Q: The target is a NIPSNAP domain-containing protein from Flavobacteriaceae: MKIFVSILTCFLFTISGLYAQEEMKAEKYENPQWYWIVKIDFAPGKMNRAKEIIEDYFMKASEDAATPMPKMALDMTSGEYDMLVVWHMKDGIEGMNWKTSPDDVKWFQSMTKIAGSPEKAQEILNEYESYIIGSEADLGRMAW

The starting binder is a nanobody, numbered sequentially along its chain: EVQLVESGGGLVQAGGSLRLSCVASGIDIEFYRLAWYRQPPGNERDWVATIRDDDTDYADSVKGRFTVSRDNAKNTLYLQMNSLEPEDTATYYCWDFDDPIWGQGTLVTVSS

A: All structures and binding outcomes here are computed predictions, not measurements.

Q: Tell me what Thr50Arg with Asp98Trp does to affinity for the target.

A: The pair sharply lowers predicted affinity. The binder's Thr50, in CDR2, hydrogen-bonds to target Glu63, while Asp98, in CDR3, only grazes the target. The mutant has no reliable pose, and either bulky replacement could be responsible.

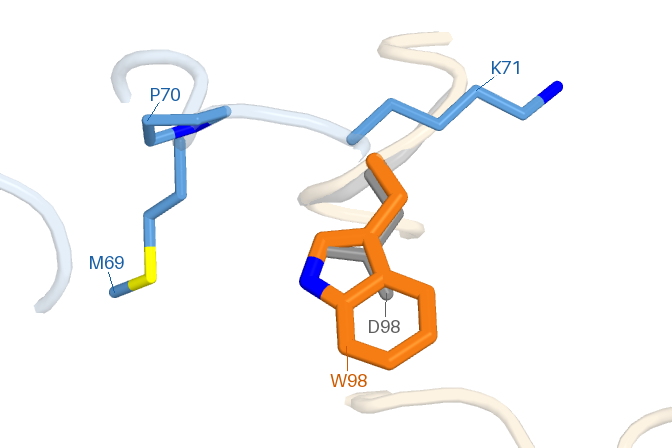
Asp98Trp is shown with the old side chain gray, the new one orange, and target Met69, Pro70 and Lys71 blue. Dashes in these pictures mark polar contacts in a single prediction; the text follows the consensus of the predictions, so the two can differ.

Q: Which direction does binding move with Arg33Trp?

A: Predicted binding stays about flat. In CDR1, arginine rests against target Met69 and hydrogen-bonds to Pro70's backbone; tryptophan lies against Met59 and Met69. The salt bridge to target Lys71 also passes from binder Asp99 to Asp98. Gains and losses may cancel, and the starting design remains the current lead.

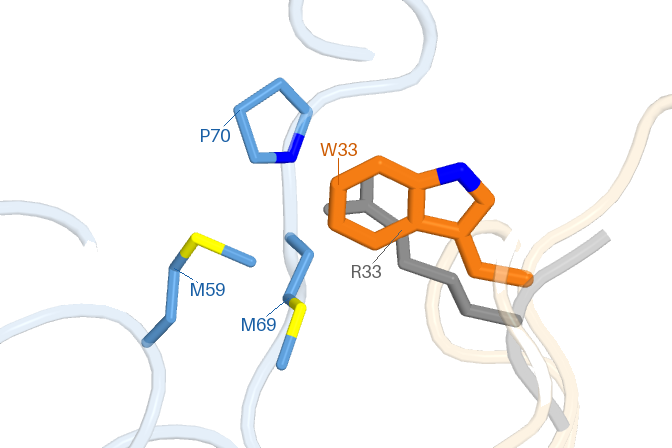
Arg33Trp is shown with target Met59, Met69 and Pro70.

Q: What consequence does Thr50Ser with Phe97Ile have for binding?

A: Modelled binding becomes much weaker. Phe97, in CDR3, presses against target Glu63 and Met69, and its backbone hydrogen-bonds to Met69's. Both edits alter partners of Glu63, but the mutant's placement is too uncertain to show what survives.

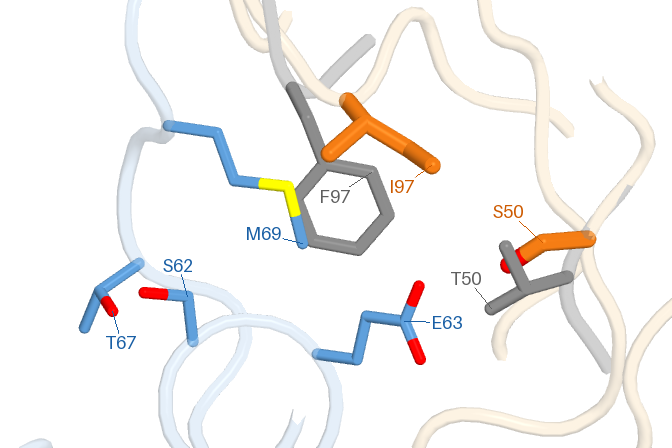
Thr50Ser and Phe97Ile appear near target Glu63 and Met69.

Q: What does Phe97Ile with Pro100Arg do to affinity?

A: Predicted affinity drops steeply. Pro100, also in CDR3, sits against target Pro68, His88 and Lys90, so two packing residues change at once. No dependable pose emerges.

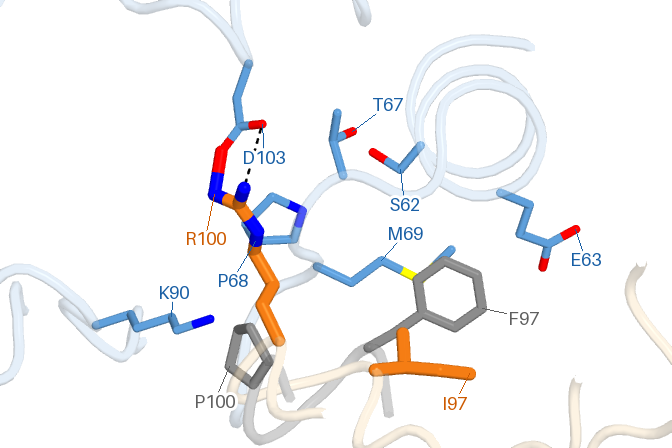
Phe97Ile and Pro100Arg appear with target Glu63, Pro68, Met69 and Lys90.

Q: Which way does binding go with Thr50Trp and Asp57Tyr?

A: Far downward, in the prediction. Asp57, in CDR2, forms a salt bridge with target Lys60, though it lies near the similarly charged Glu63. Tyrosine removes that charge, and tryptophan removes Thr50's hydroxyl. Either loss might matter; the new contacts are unresolved.

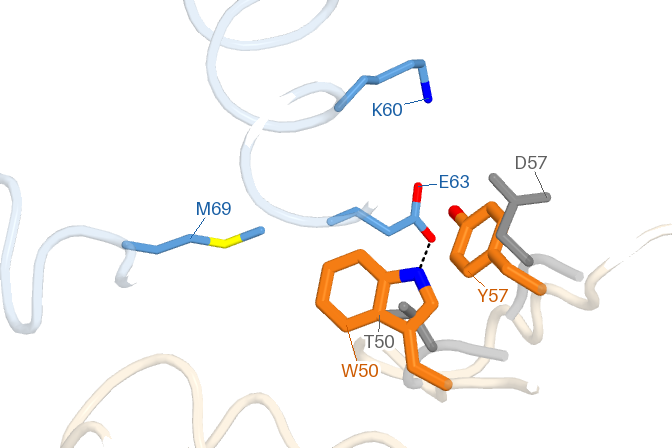
Thr50Trp and Asp57Tyr appear with target Lys60, Glu63 and Met69.

Q: What follows from Phe97Ile alone?

A: Predicted binding is much weaker, with no trustworthy pose. A shorter, branched side chain probably cannot replace the flat ring against target Glu63 and Met69. This edit could account for both earlier losses that include it, leaving Thr50Ser and Pro100Arg unjudged.

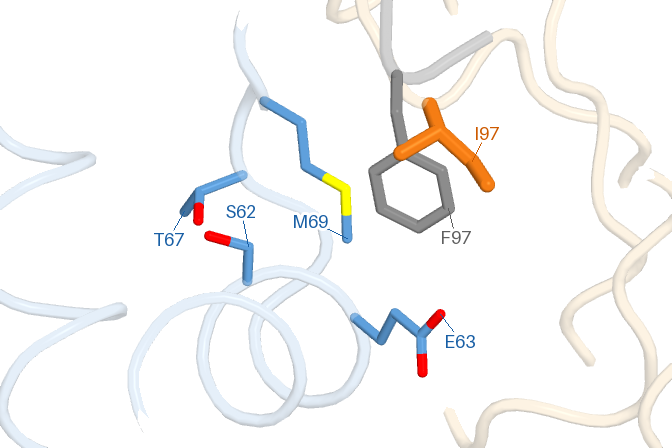
Phe97Ile is shown with target Ser62, Glu63, Thr67 and Met69.

Q: Tell me what Arg33Phe with Thr50His does to affinity.

A: It greatly lowers computed affinity, and the binder cannot be placed reliably. Since position 33 tolerates tryptophan, suspicion falls on losing Thr50's hydrogen bond to target Glu63, but this pair cannot settle that.

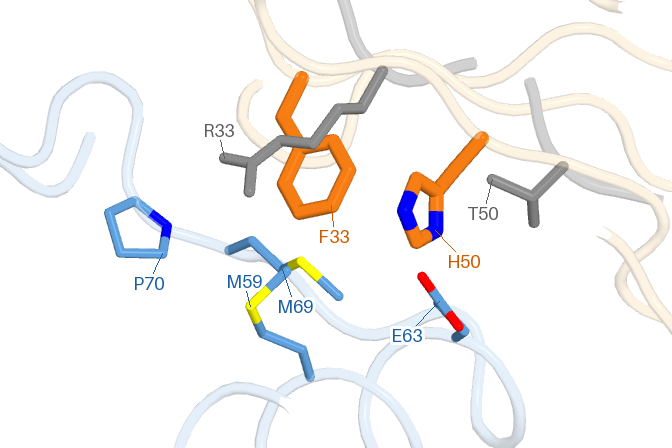
Arg33Phe and Thr50His appear with target Met59, Glu63, Met69 and Pro70.

Q: Which direction does binding move with Arg52Tyr and Pro100Ala?

A: Upward in the prediction, and this mutant becomes the current lead. Arg52, in CDR2, skims target Glu55 and Met59, while tyrosine makes no lasting contact. Ala100 keeps proline's packing against target Pro68 and Lys90, but not His88. These contacts don't explain the gain, and neither edit can be singled out.

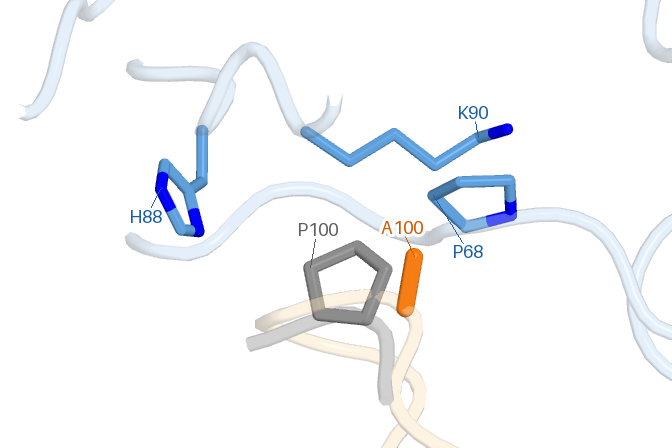
Pro100Ala is shown with target Pro68, His88 and Lys90.

Q: What consequence does Arg33Ile have for the current lead?

A: Predicted binding becomes far weaker. Arginine lies against target Met69, whereas the isoleucine mutant has no convincing pose. Perhaps arginine and tryptophan both reach a surface that the shorter isoleucine cannot.

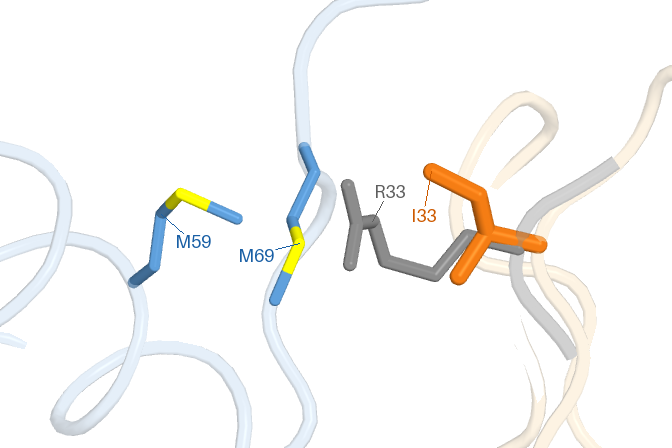
Arg33Ile is laid onto the earlier design's pose, with target Met59 and Met69.

Q: What do Tyr32Asn and Ala100Lys do to affinity?

A: They lower predicted affinity. In CDR1, asparagine preserves tyrosine's hydrogen bond to target Lys71. Lys100 retains the packing against target Pro68 and Lys90 and adds salt bridges to target Asp91 and Asp103, while binder Asp99 stops resting against target His88. The new salt bridges may not repay the cost of restraining a flexible lysine, though either edit could be at fault.

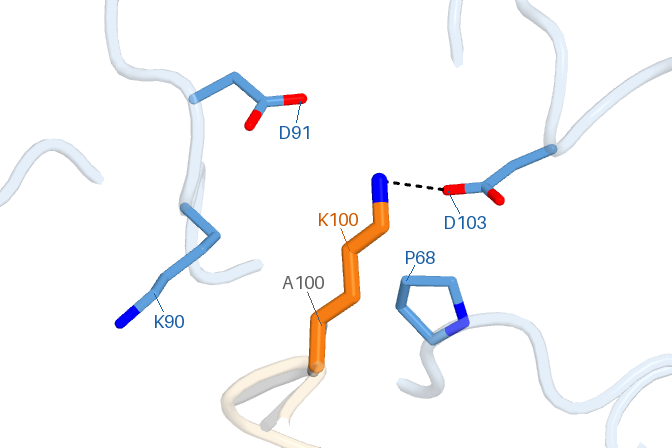
Ala100Lys is shown with target Pro68, Lys90, Asp91 and Asp103.

Q: Which way does binding go with Tyr32His?

A: Nowhere much, in the prediction. Histidine only brushes target Lys71, giving up tyrosine's hydrogen bond, which suggests that this bond contributes little. The current lead keeps tyrosine.

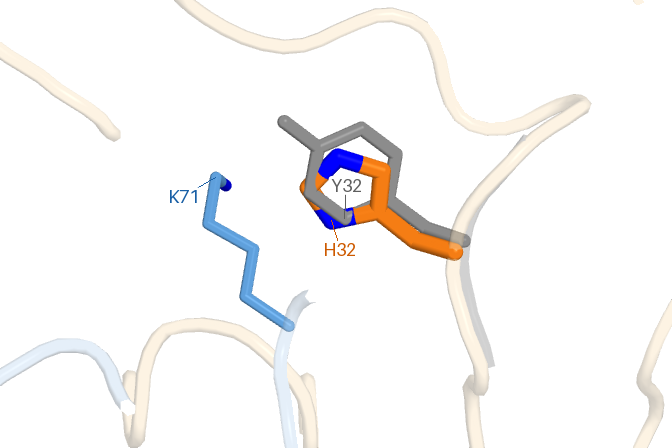
Tyr32His is shown with target Lys71.

Q: What follows from Phe97Leu?

A: Modelled binding becomes much weaker, and the pose is uncertain. Leucine is hydrophobic, like isoleucine, so oiliness alone seems insufficient against target Glu63 and Met69. The ring's size and shape probably matter.

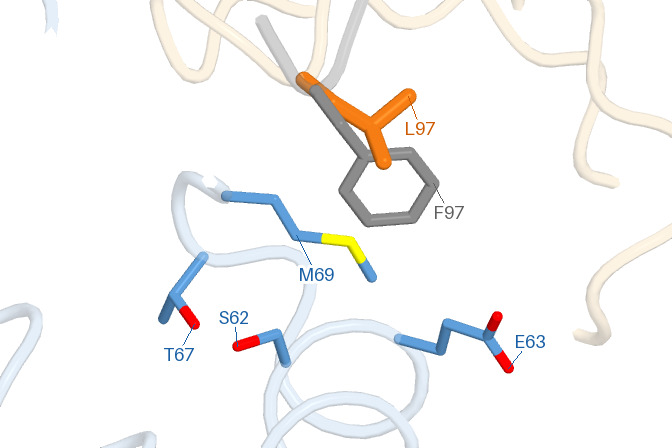
Phe97Leu is shown with target Ser62, Glu63, Thr67 and Met69.

Q: Tell me what Asp99Lys does to affinity.

A: It leaves predicted affinity about unchanged, and the edit is not kept. In CDR3, aspartate forms a salt bridge with target Lys71 and both hydrogen-bonds to and rests against His88. Lysine instead hydrogen-bonds to target Tyr35, while binder Asp98 gains a backbone hydrogen bond to target His88. These replacements may compensate for the charge reversal.

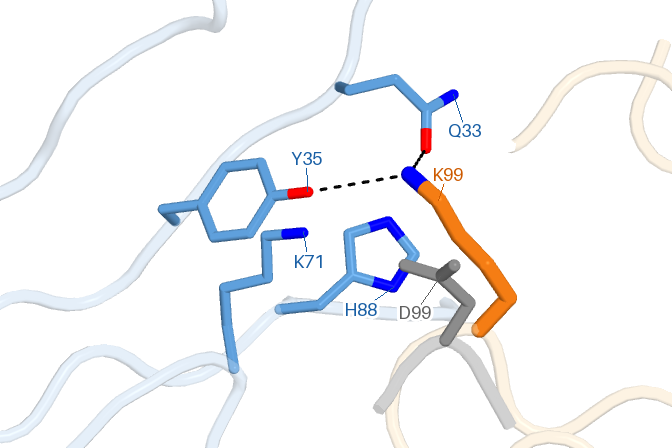
Asp99Lys is shown with target Gln33, Tyr35, Lys71 and His88.

Q: Which direction does binding move with Phe97Ser and Ala100Gln?

A: Predicted binding moves steeply downward. Serine still touches target Met69 but loses the backbone hydrogen bond and the packing against Glu63. Gln100 keeps alanine's contacts and adds a hydrogen bond to target His88's backbone. Elsewhere, binder Trp95 loses target Thr67, and binder Asp99 loses His88. Removing the ring is the likelier cause, though it is not isolated here.

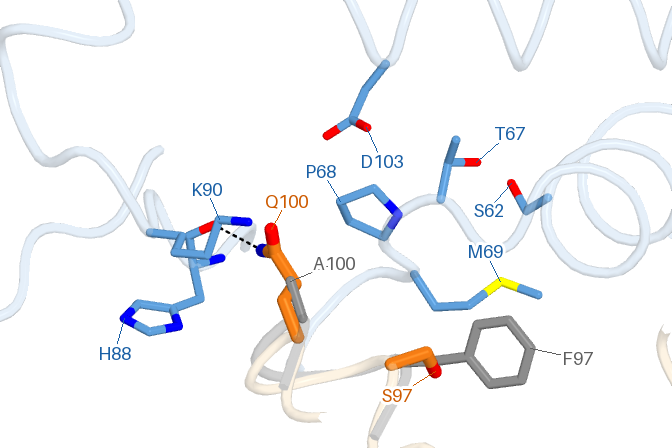
Phe97Ser and Ala100Gln appear with target Pro68, Met69, His88 and Lys90.

Q: What consequence does Tyr32Arg with Asp98Thr have for binding?

A: Predicted binding becomes stronger, and both edits join the current lead. Arg32 trades a hydrogen bond to target Lys71 for a positive charge near that lysine. Thr98 leans on Lys71 as aspartate does in the previous lead, and binder Asp99 loses its salt bridge. These seemingly unfavorable changes leave the gain unexplained, and neither edit can take sole credit.

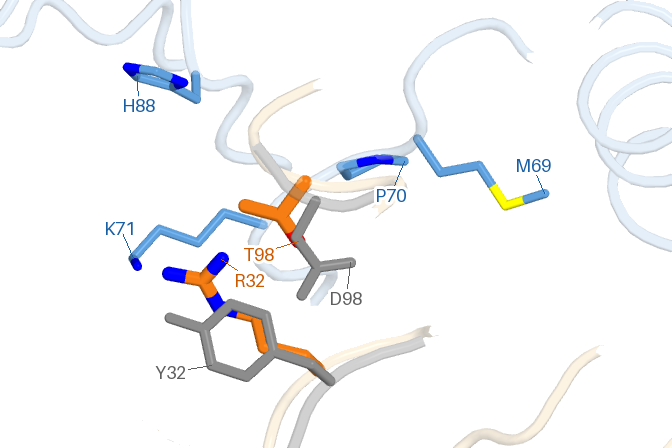
Tyr32Arg and Asp98Thr appear with target Met69, Pro70, Lys71 and His88.

Q: What does Arg32Phe do to affinity?

A: It raises predicted affinity, making this mutant the current lead. Phenylalanine hardly meets target Lys71, so the benefit plausibly comes from removing the repulsion between two positive charges.

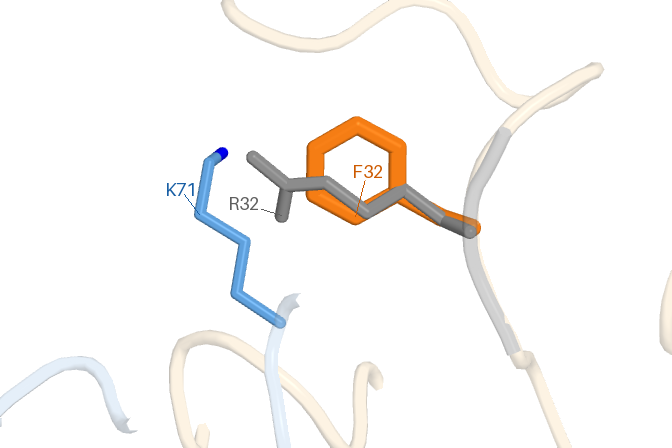
Arg32Phe is shown with target Lys71.

Q: Which way does binding go with Phe97Lys?

A: Far downward in the prediction, with no reliable pose. Lysine could in principle pair with target Glu63, but a flexible, charged chain appears to be a poor substitute for the ring against Met69.

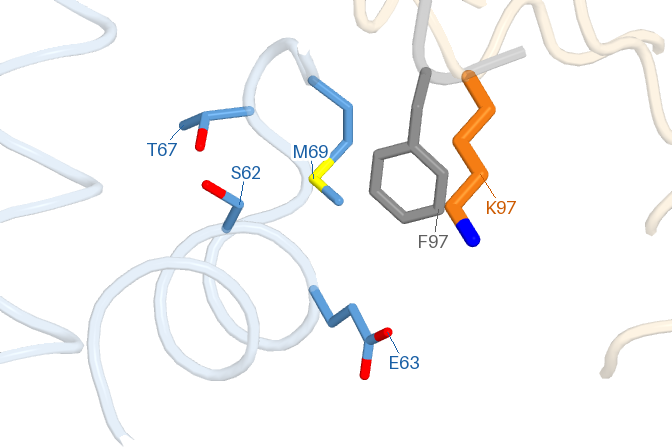
Phe97Lys is shown with target Ser62, Glu63, Thr67 and Met69.

Q: What follows from Thr50Asn with Phe97Arg?

A: Computed binding becomes much weaker. Arg97 forms a salt bridge with target Glu63, hydrogen-bonds to Ser62 and Thr67's backbone, and touches Met69, but loses the backbone bond to it. Asn50 makes no stable contact. The binder shifts, bringing its Val2 to target Lys90 and its Phe31 to target Lys71. Meanwhile, framework Tyr37 and Trp47 lose target Glu63, and Tyr37 also loses Ala66. The new polar contacts apparently cannot make up for that disruption.

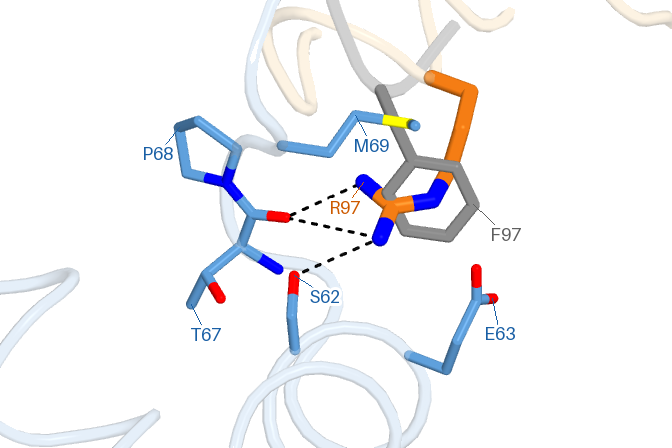
Phe97Arg is shown with target Ser62, Glu63, Thr67, Pro68 and Met69.

Q: Which design is best overall?

A: The one carrying Tyr32Phe, Arg52Tyr, Asp98Thr and Pro100Ala. It is predicted to bind far better than the start, and its interface is modelled with confidence: EVQLVESGGGLVQAGGSLRLSCVASGIDIEFFRLAWYRQPPGNERDWVATIYDDDTDYADSVKGRFTVSRDNAKNTLYLQMNSLEPEDTATYYCWDFTDAIWGQGTLVTVSS

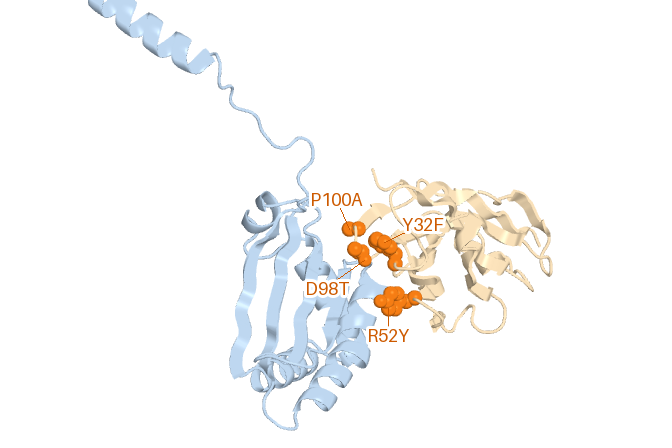
The final complex shows the target pale blue and the binder pale orange, with side chains that differ from the start as orange spheres.

Q: What does this target want from a binder?

A: The predictions favor preserving the contacts around target Glu63, Ala66 and Met69. Binder Phe97 is the clearest requirement, since isoleucine, leucine and lysine each fare badly alone. Position 33 suits a large side chain that reaches Met69, either arginine or tryptophan, rather than isoleucine. Thr50's hydrogen bond to Glu63 and Asp57's salt bridge to target Lys60 look worth keeping, although neither residue is edited alone. The binder's aromatic Tyr37, Trp47, Trp95 and Trp102 complete this patch, but are untested.

The predicted gains come at the edges, with uncharged side chains: phenylalanine at 32, tyrosine at 52, threonine at 98 and alanine at 100. Only phenylalanine's advantage over arginine is isolated. Position 99 tolerates either charge. The predictions argue against leaving a positive charge at 32 beside target Lys71, and against trading the central aromatic packing for extra salt bridges or hydrogen bonds.